The target was antibiotic biosynthesis monooxygenase from a Nitrospinota bacterium, or possibly one domain of it: MYIVMNRFQVAEGREGEFEEIWRTRDSYLKEVDGFREFNLLRGEGGDFISHTIWESKSAFEGWVGSDAFHKAHSRASETPPDIFAGPAKVSMYDVLMTQTK

The starting binder was a nanobody, numbered sequentially along its chain: DVQLVESGGGVVQPGGSLRLSCVASGYLYDPIDYGWYRQAPGKEREKVAHISYYGITTYADSAKGRFTISRDESKNTVYLQMNSLRPEDTAAYYCRAELLWRKKDYWGQGTLVTVSS

Folding the sequences together gives this model.
Amino acid sequence: MYIVMNRFQVAEGREGEFEEIWRTRDSYLKEVDGFREFNLLRGEGGDFISHTIWESKSAFEGWVGSDAFHKAHSRASETPPDIFAGPAKVSMYDVLMTQTK
Amino acid sequence: DVQLVESGGGVVQPGGSLRLSCVASGYLYDPIDYGWYRQAPGKEREKVAHISYYGITTYADSAKGRFTISRDESKNTVYLQMNSLRPEDTAAYYCRAELLWRKKDYWGQGTLVTVSS
Repeated sequence: MYIVMNRFQVAEGREGEFEEIWRTRDSYLKEVDGFREFNLLRGEGGDFISHTIWESKSAFEGWVGSDAFHKAHSRASETPPDIFAGPAKVSMYDVLMTQTK
Repeated sequence: DVQLVESGGGVVQPGGSLRLSCVASGYLYDPIDYGWYRQAPGKEREKVAHISYYGITTYADSAKGRFTISRDESKNTVYLQMNSLRPEDTAAYYCRAELLWRKKDYWGQGTLVTVSS
């Protein structure tokens, strides 16, 4: 399994707008081979993470090159330009161990 | 609101190497994809190499095995390492930045590469 996290720094007072973008977006992830799970995480002080779980690194890379990825990002013009307070950061990990109840 | 400045072009013999640099400045908060494009005299501009925000690289058939795109996030710089250069690689080379959330493209002014004996 492979985990990809995009970390966003959202400007103070713009958190609700940022959440609404995710609530209303057409992600098309359900149609992507090897996609497992999406979570939007809210931390303190405008900290957000879009957290995705994939069956493999190859499945994730297939998505980035796909029409579904392009469609998900076709709404970028709807994002206010000043919603971010700093640069986005990506972190990507191979899962070495999983424990479930 | 992104500025791109290319450098590293020049005149080189066939079989030689050059490393192009593209320094990005301005609004860099979006996830950004970068690419190198080239335009030879009398030809249309064509993609040479692309590197996604996620580090995934792709190349034109004419560049595969000879050119390598890379990025250094700490310097906001994108590179094109060009090896085994041929006369047909002679062109102006342009850096492109694609902001994924704002859906905006920015281009550099270009740097000239001449491959001749």

None of these binders was made or assayed; all structures and effects on binding are computed predictions.

The replacement L28→I, in the binder's CDR1, was predicted to be harmless. Either isomer only grazed the target's P87, so shifting the branch point had little to disturb. The starting design remained the reference.

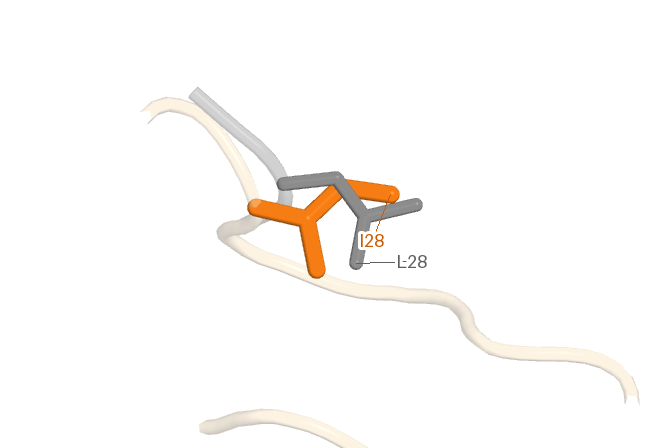
L28→I, with no target residue near enough to draw; close-ups show old side chains in gray, new ones in orange and target residues in blue. Throughout, dashed lines are the polar contacts of just the one model drawn; the text follows the consensus of the predictions, so the two can differ.

P31→V, also in CDR1, was likewise predicted to be harmless. Proline had rested against the target's A88, whereas valine, similarly small and nonpolar, brushed A88 and F8. The reference was unchanged.

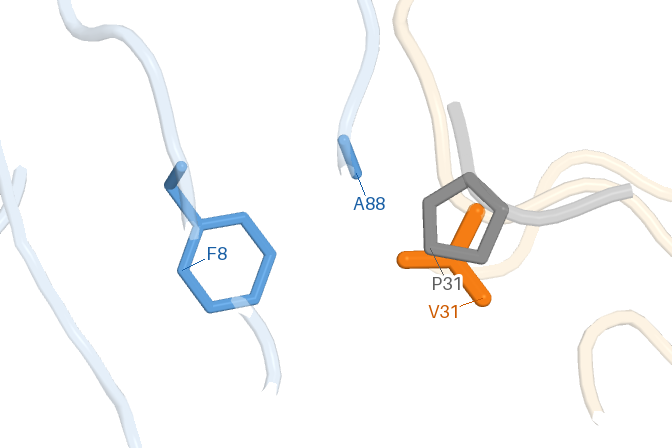
P31→V beside target residues F8 and A88.

Combining P31→V with W101→G in CDR3 gave a design predicted to bind worse, with no reliable placement on the target. The tryptophan had lain among the target's F8, F18, I21, W22, T79 and F84, a largely hydrophobic site that glycine could not fill. Since the valine alone had been tolerated, losing the indole was the likely cause.

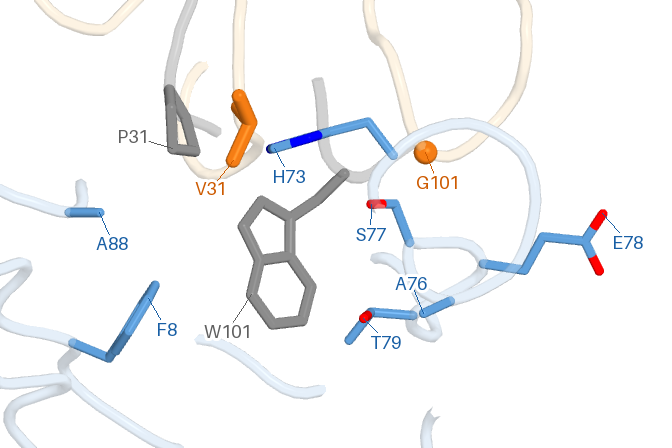
W101→G and P31→V with target residues F8, H73, A76 to T79 and A88.

K103→G in CDR3 was predicted to be helpful, and this design became the reference. Lysine had skimmed the target's S74, A76 and S77, while glycine kept only a light touch on A76. These contacts did not explain the gain, though glycine may have let the loop settle more easily.

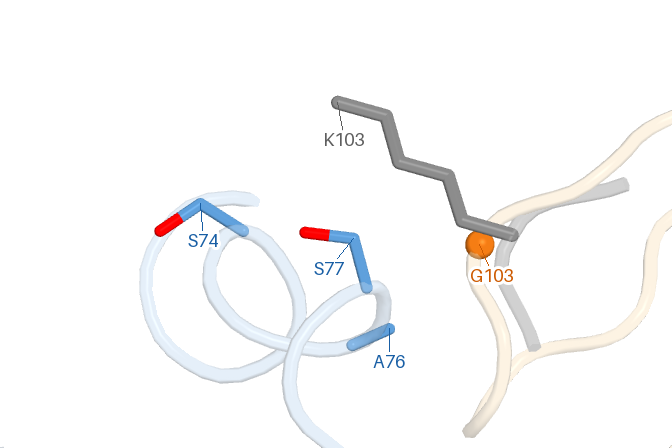
K103→G near target residues S74, A76 and S77.

With P31→D and, in CDR2, Y54→R, the binder was predicted to bind far worse, and its position on the target became uncertain. Y54 had nestled among the target's V4, F60, V64, F69, V90 and M92 and hydrogen-bonded to N6. Both replacements put charge where the contacts had been mostly nonpolar, so either could have been costly.

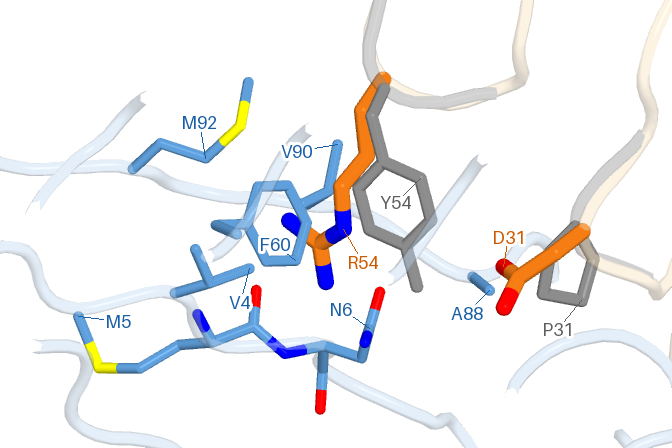
Y54→R and P31→D, laid onto the earlier design's pose, with target residues V4, M5, N6, F60, A88, V90 and M92.

The CDR1 pair L28→R and Y29→V was predicted to be very harmful. Arginine, like leucine, hardly reached the target's P87. Y29 had stretched along the target loop from F84 to P87; the shorter valine kept the backbone hydrogen bond to A88 but lost A85 and P87. The binder's P31 and Y53 also lost packing, suggesting a disturbance beyond the replaced residues.

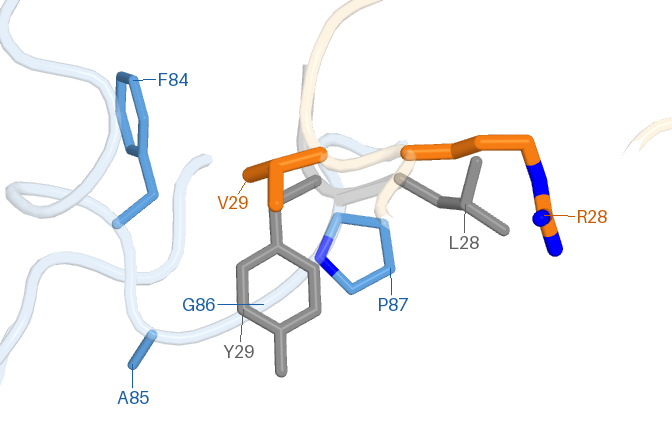
Y29→V and L28→R at the target loop from F84 to P87.

A design carrying Y53→L in CDR2 and W101→E was predicted to bind much worse. Y53 had lain along the target's A88, K89 and V90 and hydrogen-bonded to their backbone, but leucine touched only V90. Glutamate formed a salt bridge with the target's R25, yet gave up the tryptophan's packing with F18, I21 and W22. The ion pair apparently could not repay the losses at both positions.

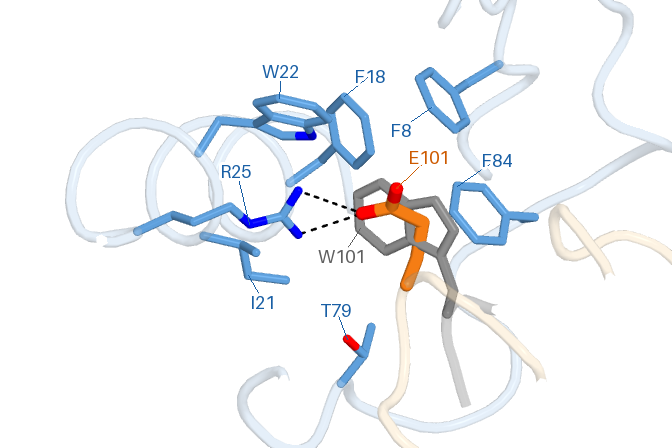
W101→E among target residues F8, F18, I21, W22, R25, T79 and F84.

D30→G in CDR1 together with I56→Q in CDR2 was predicted to be strongly harmful, and no dependable bound arrangement emerged. D30 had only grazed the target's F84, while I56 had sat against the helix residues E61 and V64. Glycine may have loosened CDR1, or the polar glutamine may have suited V64 poorly; the effects could not be separated.

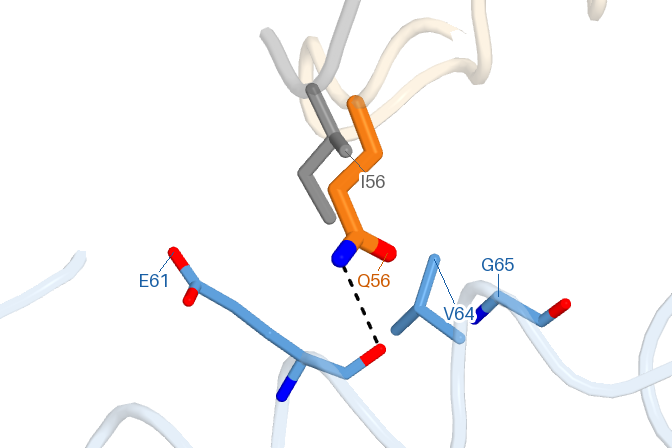
I56→Q beside target residues E61, V64 and G65.

After P31→A and Y54→F, the binder was predicted to bind worse. Alanine made no lasting contact. Phenylalanine kept most of the tyrosine's hydrophobic neighbors but lost the target's M92 and, lacking a hydroxyl, the hydrogen bond to N6. The binder's Y53 bonded to N6 instead. Either the missing hydroxyl or the smaller residue 31 could have contributed.

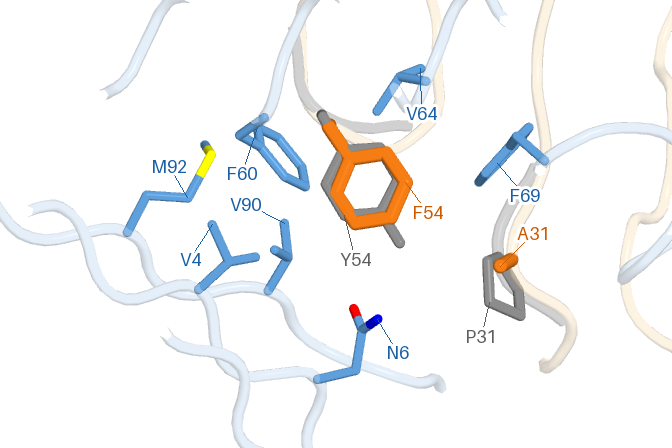
Y54→F and P31→A with target residues V4, N6, F60, V64, F69, V90 and M92.

Y53→W produced a design predicted to bind better. Tryptophan preserved the packing along the target's A88, K89 and V90, and exchanged the tyrosine's hydrogen bonding to their backbone for a bond to N6. The indole probably suited this spot by pairing a broad face with an NH donor. This design became the reference.

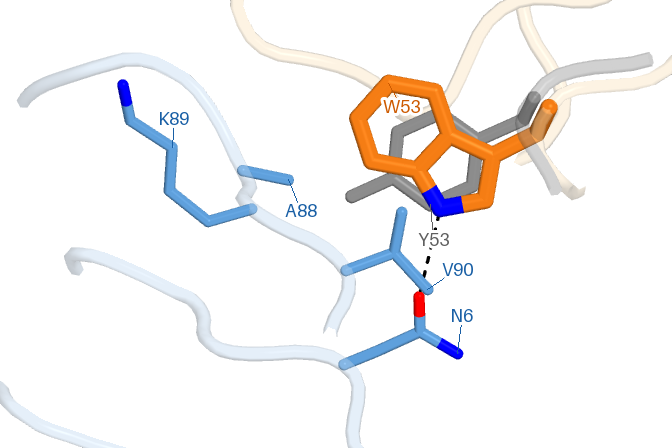
Y53→W with target residues N6, A88, K89 and V90.

Together, T57→I in CDR2 and E98→S in CDR3 were predicted to be harmless. Neither position engaged the target consistently before or after, which probably explained the indifference. The pair was not carried forward.

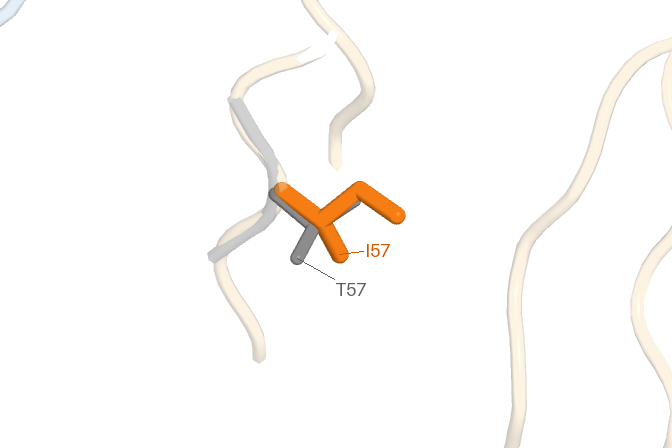
T57→I, with no target residue close enough to be drawn.

The combination of Y29→N and W53→F was predicted to be harmful. Asparagine kept the backbone bond to the target's A88 and added a hydrogen bond to the backbone of F84, but lost A85. Phenylalanine still covered A88, K89 and V90 but had no donor for N6. Both side chains had shrunk, and neither could be singled out.

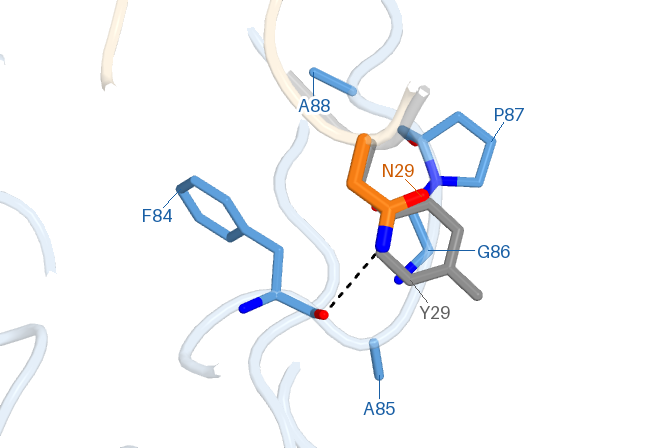
Y29→N along the target loop from F84 to A88.

Y29→K with D30→E was predicted to be harmless. Lysine lost the target's P87 but retained F84, A85, G86 and the backbone bond to A88, its methylene chain perhaps standing in for the ring. Glutamate lay more firmly against F84 than aspartate had, which may have compensated. The reference kept Y29 and D30.

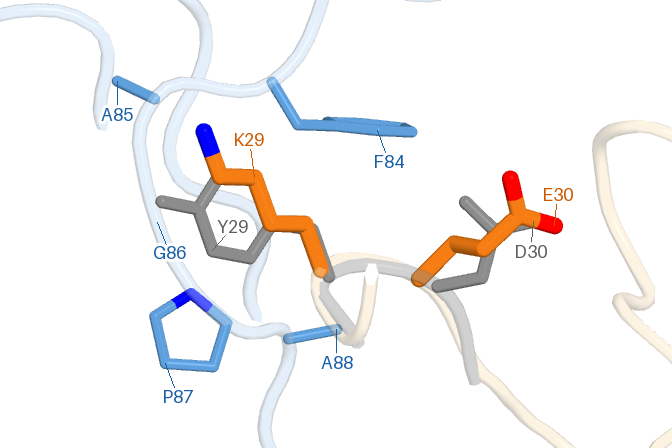
Y29→K and D30→E beside target residues F84 to A88.

K104→R in CDR3 was also predicted to be harmless. The positive charge was conserved and neither side chain held a persistent contact with the target, so the reference stood.

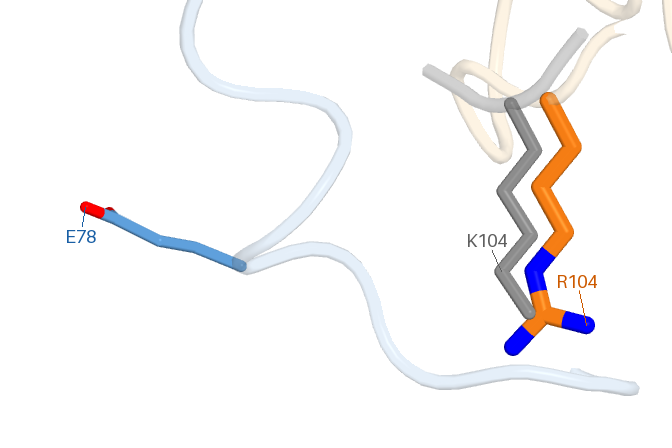
K104→R near target residue E78.

Pairing P31→M with E98→S was predicted to be helpful, and both replacements entered the reference. Proline had by then been touching the target's F8 and A88; the longer, flexible methionine lay against F8 and N6 on the strand. Serine still made no sustained contact and had been part of a harmless pair. Methionine was thus the likelier contributor, although it was never tried alone.

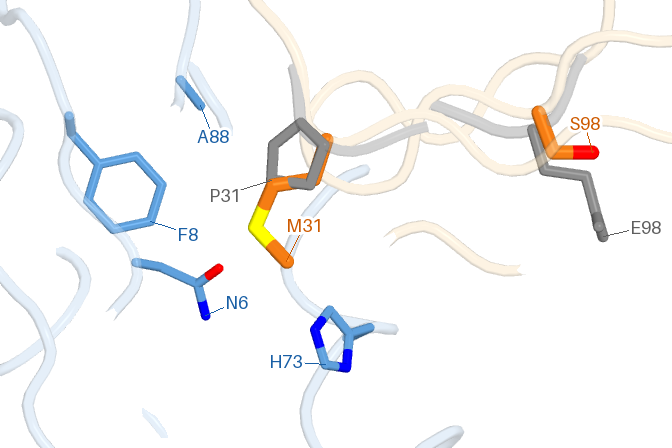
P31→M and E98→S with target residues N6, F8, H73 and A88.

L28→H, combined with L100→F in CDR3, was predicted to be harmful. Histidine packed against the target's P81 and D82 and hydrogen-bonded to the backbone of P81 and F84. Phenylalanine added R25 to the leucine's contact with H73. However, the binder's Y29 lost its backbone bond to A88 and W53 drew away from K89, so the new contacts may have come at the expense of more valuable ones.

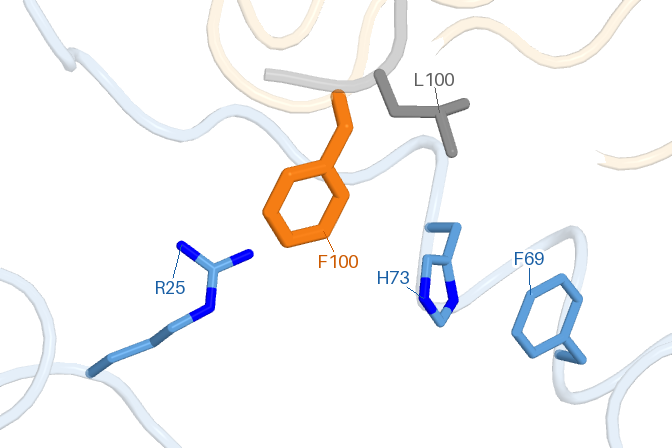
L100→F with target residues R25, F69 and H73.

With Y29→R alone, the binder was predicted to bind worse. Arginine hydrogen-bonded to the backbone of the target's F84 and still touched G86 and P87, but lost the packing on F84 and A85 and the backbone bond to A88. Since lysine had been tolerated alongside D30→E, poor fit seemed a likelier reason than charge alone. Tyrosine was retained.

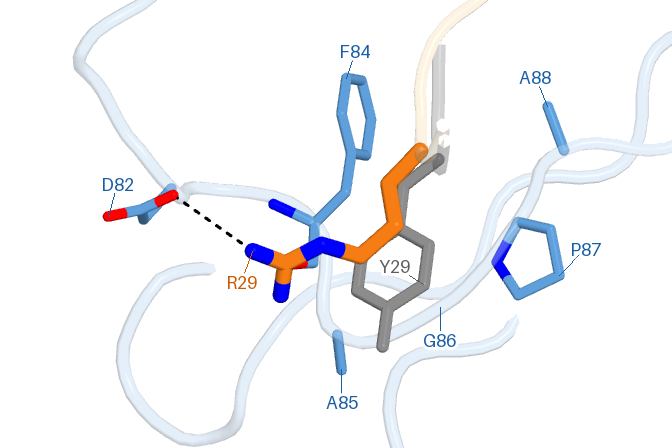
Y29→R with target residues D82 and F84 to A88.

The best design overall carried P31→M, Y53→W, E98→S and K103→G. It was predicted to bind far better than the starting nanobody, with a confidently modelled interface: DVQLVESGGGVVQPGGSLRLSCVASGYLYDMIDYGWYRQAPGKEREKVAHISWYGITTYADSAKGRFTISRDESKNTVYLQMNSLRPEDTAAYYCRASLLWRGKDYWGQGTLVTVSS

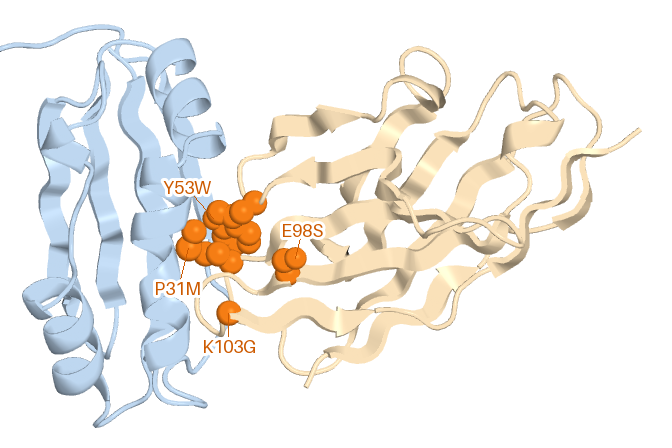
The final complex, with the target in pale blue, the binder in pale orange and side chains that differ from the start as orange spheres.

For this target, the predictions favored large aromatic side chains at the binder's main contact positions. W101 filled the hydrophobic site around the target's F8, F18, I21, W22 and F84. Y54 occupied the one around V4, F60, V64, F69, V90 and M92, while W53 covered A88 to V90, and both hydrogen-bonded to N6. At binder position 29, tyrosine suited the target loop from F84 to P87; the only tolerated alternative, lysine paired with E30, also kept both the A85 contact and the backbone bond to A88.

Around these anchors, the favored design placed a long nonpolar side chain at 31 against the target's F8, aliphatic residues at 56 and 100 against V64 and H73 respectively, and glycine at 103. Binder positions 57, 98 and 104 tolerated the replacements tried. The predictions argued against designs that shrank or charged the anchors at 54 and 101, removed the hydrogen-bonding groups at 53 and 54, or gained peripheral contacts while giving up the backbone bond between binder residue 29 and the target's A88.